Fitting a nanobody to Immunity protein 30

A tryptophan sits on a helix in the middle of this binding site, its broad ring flanked by greasy and polar neighbours. It belongs to the target, Immunity protein 30 from Lachnospiraceae, and the binder was a nanobody. The structures and binding effects described here were all predicted by computer, and none was measured in a lab.

Target sequence: MKYYKELTAAIISEDFYLTDEIISKIKTEDDSIEYVTMILTFMENNPDIDYGMPGPIVHYVEKYYQSGYEQLLHESVIRKPTVHTLWMFNRVINGSDKPEKEKYLSSLKEISNNIGNVGVIHI

Starting nanobody: QVQLVESGGGLVQPGGSLRLSCAASGFTVSRYSMYWVRQAPGKGPEWLSHMLGLLGIKKYTDSVKGRFTISRDNAKNTLYLQMNSLKPDDTAVYYCVADLGVPPFAYYWGQGTQVTVSS

The predicted pose of the binder on its target:
Amino acid sequence: MKYYKELTAAIISEDFYLTDEIISKIKTEDDSIEYVTMILTFMENNPDIDYGMPGPIVHYVEKYYQSGYEQLLHESVIRKPTVHTLWMFNRVINGSDKPEKEKYLSSLKEISNNIGNVGVIHI
Amino acid sequence: QVQLVESGGGLVQPGGSLRLSCAASGFTVSRYSMYWVRQAPGKGPEWLSHMLGLLGIKKYTDSVKGRFTISRDNAKNTLYLQMNSLKPDDTAVYYCVADLGVPPFAYYWGQGTQVTVSS
């Protein structure tokens, strides 16, 4: 991934303009689903960074809708849910057809139960 | 078909409180992420608060954290914003916004309700 270090530095800085410029270079020169995997893993390990609403990296990964994004995001929220990736997952659920939607809702219920089991309250 | 109707705005003194309502139709509020957004005269939109879809996780921007509370009543299909300790800087039009998901990534906006905080 040609832009891995540049992208991660920009995300950490919370400079959405700089992050969007780097995303534009990625889309033109180095576009790959490997960036989607990297971004999701980064979000898992950095839950307190402000990624925007939705912000440039969410717009980028959502371009892979029906091209592998849904499965990668599903695996991510099972592995290590965060407030931001759960927000992204809800968007996938709402856009999904019935068989996939039922699968995702089941996973979300299980995640919700695990959050309740550790006594964490999100309001 | 999708409609969002805000109410509860008005004139209030600094330090006062208001409760905004957003009555939704054409979709179920409990399933979709919803937002309160305000726009003051001559300024861009400020995304204040977020009710995250099915789990109902709440997020706030720093400028309102601790003073504003987002909530919903699923039986009434209504989103609320409780605004306490109001300041003149809170003067704006307040909009209810619904995010109907991936795709078509459509945001639906209400018509807004005016909040004026003045002596």

Numbering runs sequentially along each chain, without an antibody scheme. The tryptophan is the target's W87. The nanobody's CDR1 loop lay by target W87, N90 and N94, CDR2 reached V83, L86 and L108, and CDR3 met E62, Y65 and R91. Each step changed the working design, the best nanobody so far.

The first step, Y32S in CDR1, decreased predicted affinity. The tyrosine had rested against the target's N94, and with serine the nanobody could not be placed reliably. A small hydroxyl side chain probably could not replace the ring's broad surface.

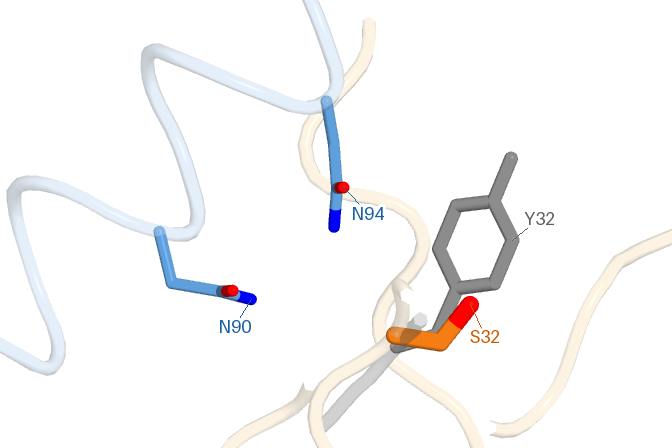
Y32S near target N90 and N94, with the old side chain gray, the new one orange and target residues blue. Throughout, dashed lines are the polar contacts of just the one model drawn; a bond that most other predictions lack is treated as absent in the text.

Introducing L54P/G101D/P103A lowered predicted binding sharply. In CDR2, L54 had touched target L108 and hydrogen-bonded through its backbone to N90. In CDR3, G101 had grazed target R91 and N94, and P103 had leaned on Y65. No dependable complex emerged. Proline restricts the backbone, which may have hurt, but the changes were not separated.

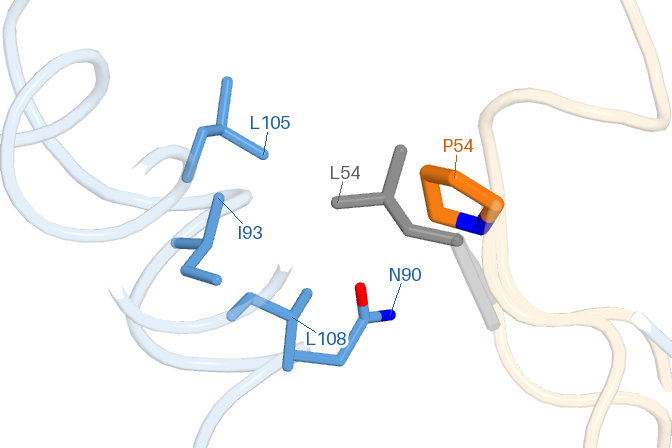
L54P beside target N90, I93, L105 and L108.

L55F/L100G/Y107G gave much poorer predicted binding, with no trustworthy placement. CDR2's L55 had nestled against the target's L86 and L108, where a rigid ring might fit badly. L100 and Y107 had made little contact, though two new glycines could have loosened CDR3.

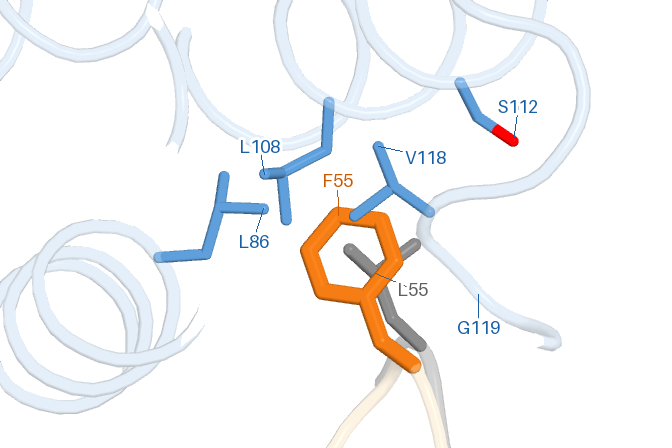
L55F among target L86, L108, S112, V118 and G119.

After S33V/L54V/P103N, the modelled nanobody held on more loosely than the working design. In CDR1, valine pressed against target W87 and N90, which S33 had only brushed. V54 and N103 kept their predecessors' contacts, and CDR2 gained a few, so the contacts did not explain the loss.

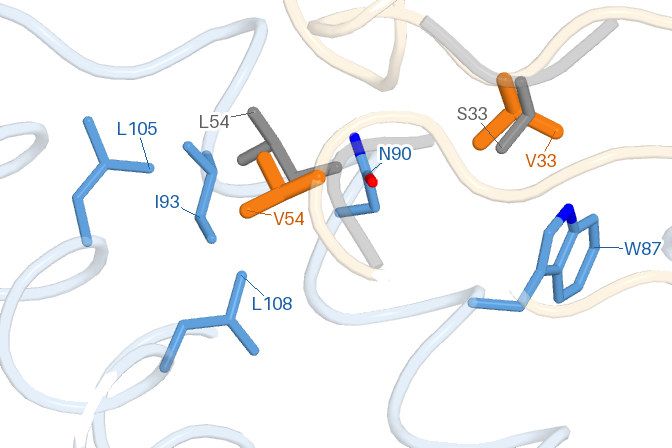
S33V and L54V with target W87, N90, I93, L105 and L108.

The G53R/I57V/K59Y variant was expected to bind far less strongly, and its position was uncertain. In CDR2, G53 had skimmed target N90, while I57 and K59 had lain against V83. Arginine may have crowded a spot suited to glycine, though either companion change could have contributed.

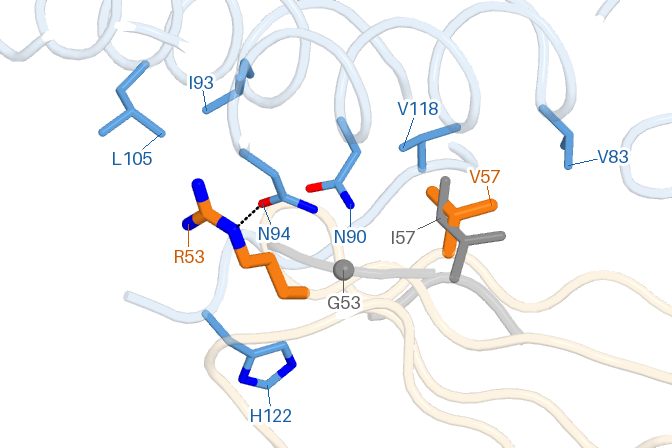
G53R and I57V near target V83, N90, I93, N94 and H122.

L54Q/K58S/Y107R compromised predicted affinity. Q54 touched target L105 and L108 but lost the backbone hydrogen bond to N90, and S58 just reached the target's tail. R107 bonded to the backbone of target M53 but brought a positive charge close to R91. The lost bond and the repulsion were both plausible costs.

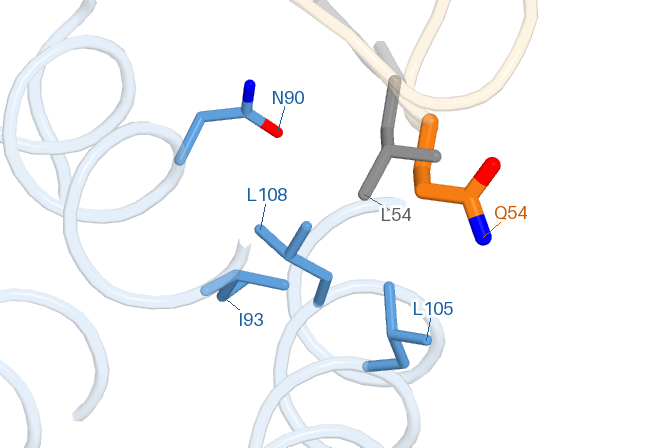
L54Q beside target N90, I93, L105 and L108.

R31K/L52A/G101E greatly decreased predicted affinity and left no reliable structure. CDR1's R31 had bonded to target N90 and N94 through its backbone, which lysine could in principle also do. CDR2's L52 had rested on target W87, and G101 had sat near R91. Lost bulk at 52 or added bulk at 101 might have been responsible.

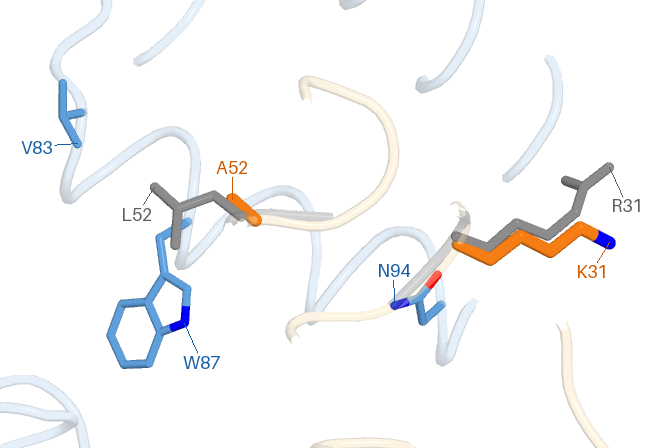
R31K and L52A, laid onto the earlier design's pose, with target V83, W87 and N94.

Introducing P103F left predicted binding about intact. The ring kept proline's contact with target Y65 and added E62, while the nanobody's F105 gained target P54 and H59. The extra contact brought no clear advantage, and the proline stayed.

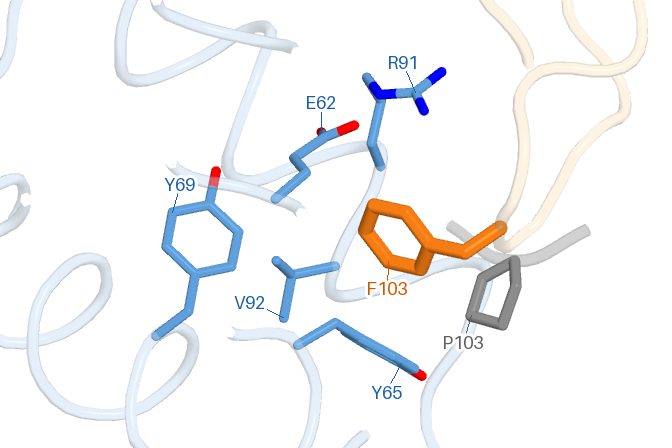
P103F near target E62, Y65, Y69, R91 and V92.

L52A alone meant poorer predicted binding. Alanine still reached target W87, but the nanobody's Y35 and H50 lost target M53, and K59 lost V83. New contacts, including a hydrogen bond from S33 to target W87, apparently did not compensate. Bulk at 52 seemed to help seat the surrounding residues.

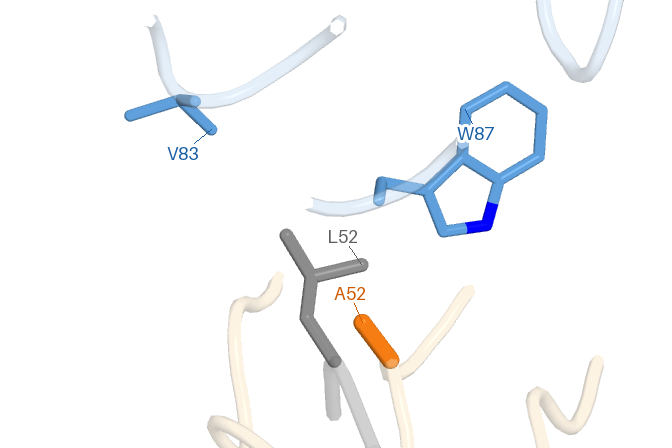
L52A beside target V83 and W87.

After G53L/I57Y/V102W, the predicted hold was looser and the docking uncertain. All three enlarged residues that already met the target: G53 at N90, I57 at V83, and CDR3's V102 at E62, Y65 and R91, where it also made a backbone hydrogen bond. Crowding was a possible cause.

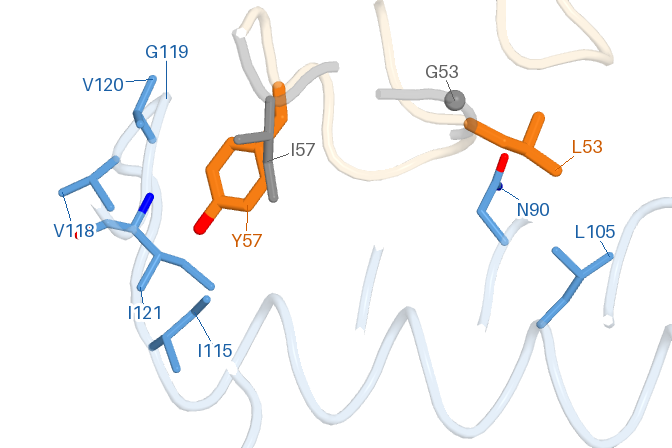
G53L and I57Y near target N90, L105, V118 and I121.

The L52I/K58R/D99S variant was expected to bind about as strongly as the working design, and was not kept. Isoleucine spread from target W87 onto V83, L86 and N90, while R58 only grazed H122. In CDR3, S99 gave up aspartate's salt bridge to target R91. A gain and a loss may have cancelled.

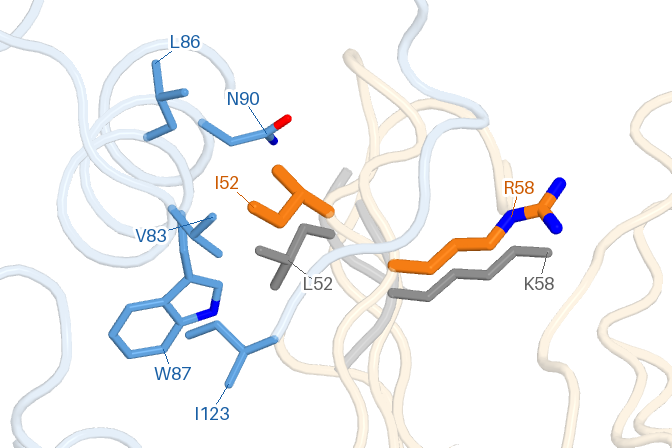
L52I and K58R with target V83, L86, W87, N90 and I123.

L55S severely compromised predicted affinity, and no convincing complex formed. The leucine had lain against the target's L86 and L108, and small, polar serine offers little to such an oily patch. As a lone change, it was good evidence that L55 helped anchor the model.

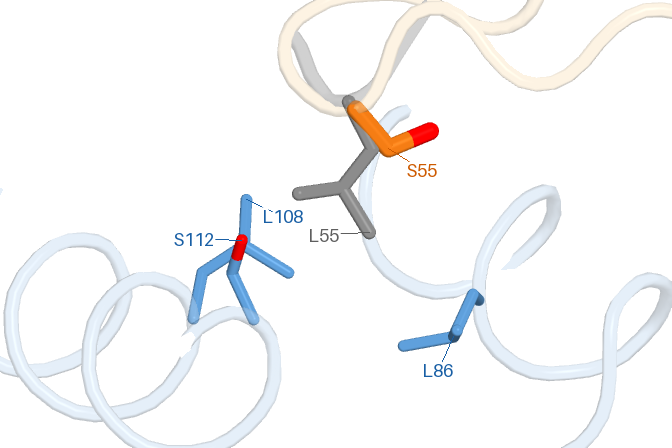
L55S, laid onto the earlier design's pose, with target L86, L108 and S112.

S33N greatly increased predicted affinity and became the working design. Where serine had hardly reached, asparagine fitted against target W87 and N90 and hydrogen-bonded to the backbone of W87. The nanobody's Y35, L52 and L54 also gained contacts, though K59 left target V83. The amide probably supplied both reach and a bonding group, which the earlier valine lacked.

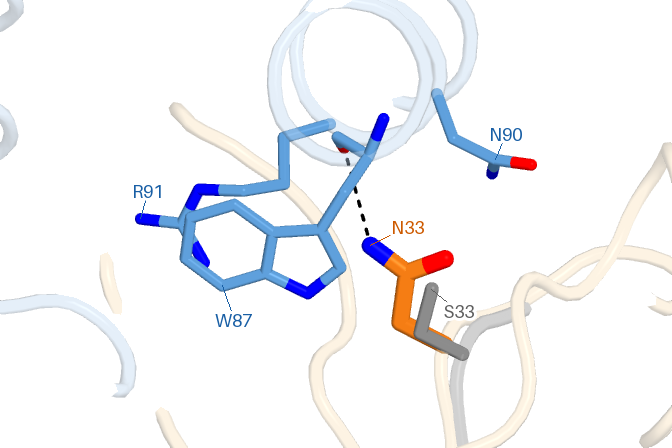
S33N beside target W87, N90 and R91.

Introducing L54Y raised predicted binding, and it was carried forward. Tyrosine kept the backbone bond to target N90 and the contacts leucine by then had with N90, I93, L105 and L108. It also reached I121 and H122 and hydrogen-bonded to N94. A large ring with a polar tip seemed to suit this oily patch and its polar rim.

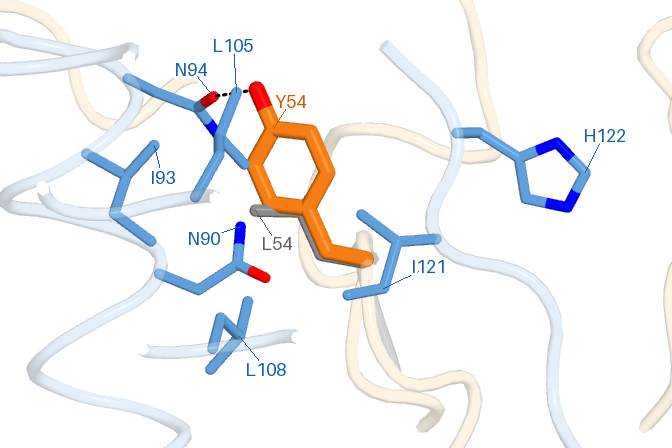
L54Y among target N90, I93, N94, L105, L108, I121 and H122.

Y35W in CDR1 left predicted binding essentially unaffected, so the tyrosine remained. Tryptophan still touched target M53 and W87, but the hydrogen bond to W87 disappeared, as did the contact between the nanobody's H50 and target M53. The larger ring may have offset those losses.

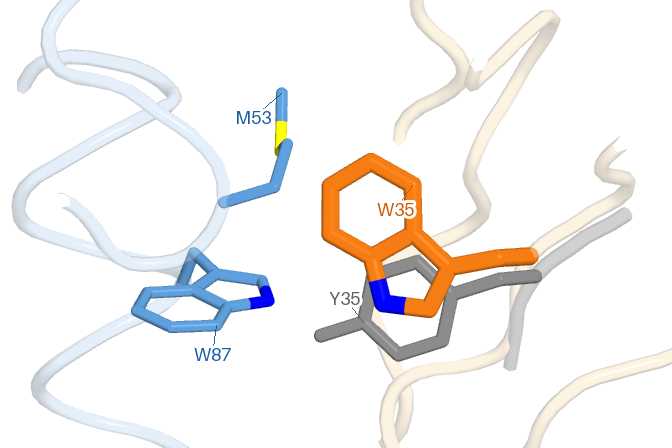
Y35W with target M53 and W87.

After Y35K/L55N/P103L, the predicted grip was far looser, with no credible placement. The changes removed the ring against target M53 and W87, the leucine against L86 and L108, and the proline against Y65. A polar residue at 55 echoed L55S, but the blame could not be assigned.

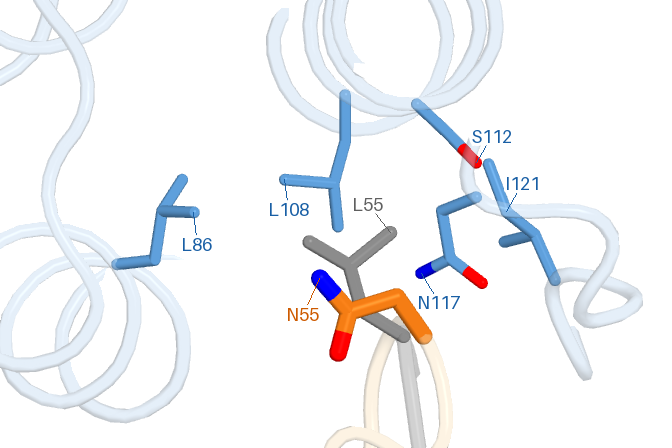
L55N, laid onto the earlier design's pose, near target L86, L108, S112, N117 and I121.

The V29I/L52I/V102P variant was expected to bind more strongly and became the working design. Position 29 in CDR1 made no steady contact before or after. I52 added target V83 and N90 to leucine's L86 and W87. P102 settled against target Y65 and G95, whereas V102 by then only brushed N94 and G95. Y54 lost touch with target N94. Snugger packing probably helped, though no change was tested alone.

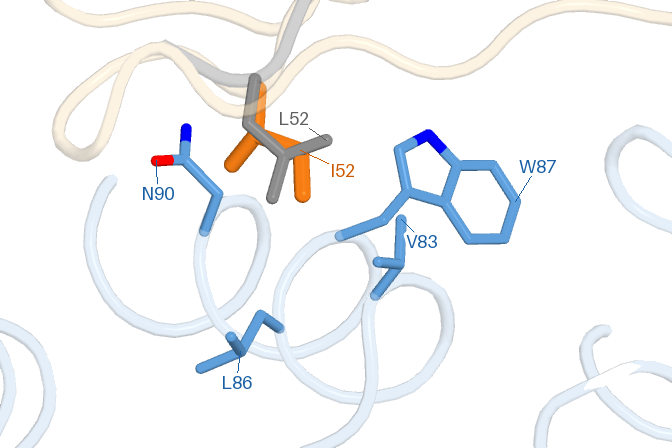
L52I among target V83, L86, W87 and N90.

N33K badly compromised predicted affinity. Lysine still touched target W87 but lost the bond to its backbone and the contact with N90. The nanobody's Y35 also lost its hydrogen bond, and I52 slipped off target V83 and L86. A long, charged side chain apparently disturbed a space that fitted a compact amide.

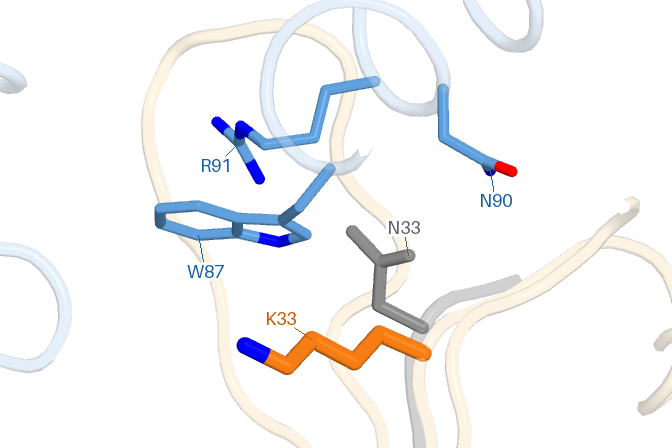
N33K beside target W87, N90 and R91.

The best design overall carried V29I/S33N/L52I/L54Y/V102P. It was predicted to bind far better than the start, with a confidently modelled interface.

Final nanobody: QVQLVESGGGLVQPGGSLRLSCAASGFTISRYNMYWVRQAPGKGPEWLSHMIGYLGIKKYTDSVKGRFTISRDNAKNTLYLQMNSLKPDDTAVYYCVADLGPPPFAYYWGQGTQVTVSS

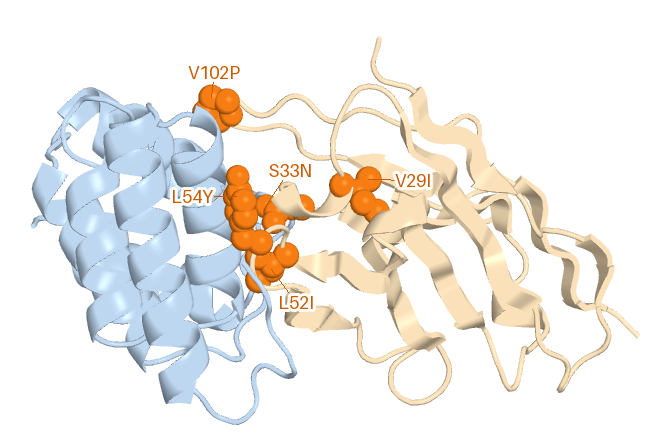
The final complex, with the target pale blue, the nanobody pale orange and side chains that differ from the start as orange spheres.

Against this target, the predictions favored a close fit around the helix bearing W87 and N90. On the nanobody, that meant asparagine at 33 to bond to the helix backbone, an aromatic ring at 32 and at 35, and a substantial aliphatic side chain at 52. Toward the target's L86, L105 and L108, they favored tyrosine at 54 and leucine at 55. In CDR3, D99 paired with target R91, P102 and P103 met Y65, and F105 lay between the target's E62 and W87, though the evidence for these individual side chains was thinner.

The clearest things to avoid were serine at 32 or 55, alanine at 52 and lysine at 33. Bulk at 53, acidic residues at 101 and positive charge near the target's R91 also looked unfavorable in the predictions, but were only tried alongside other changes.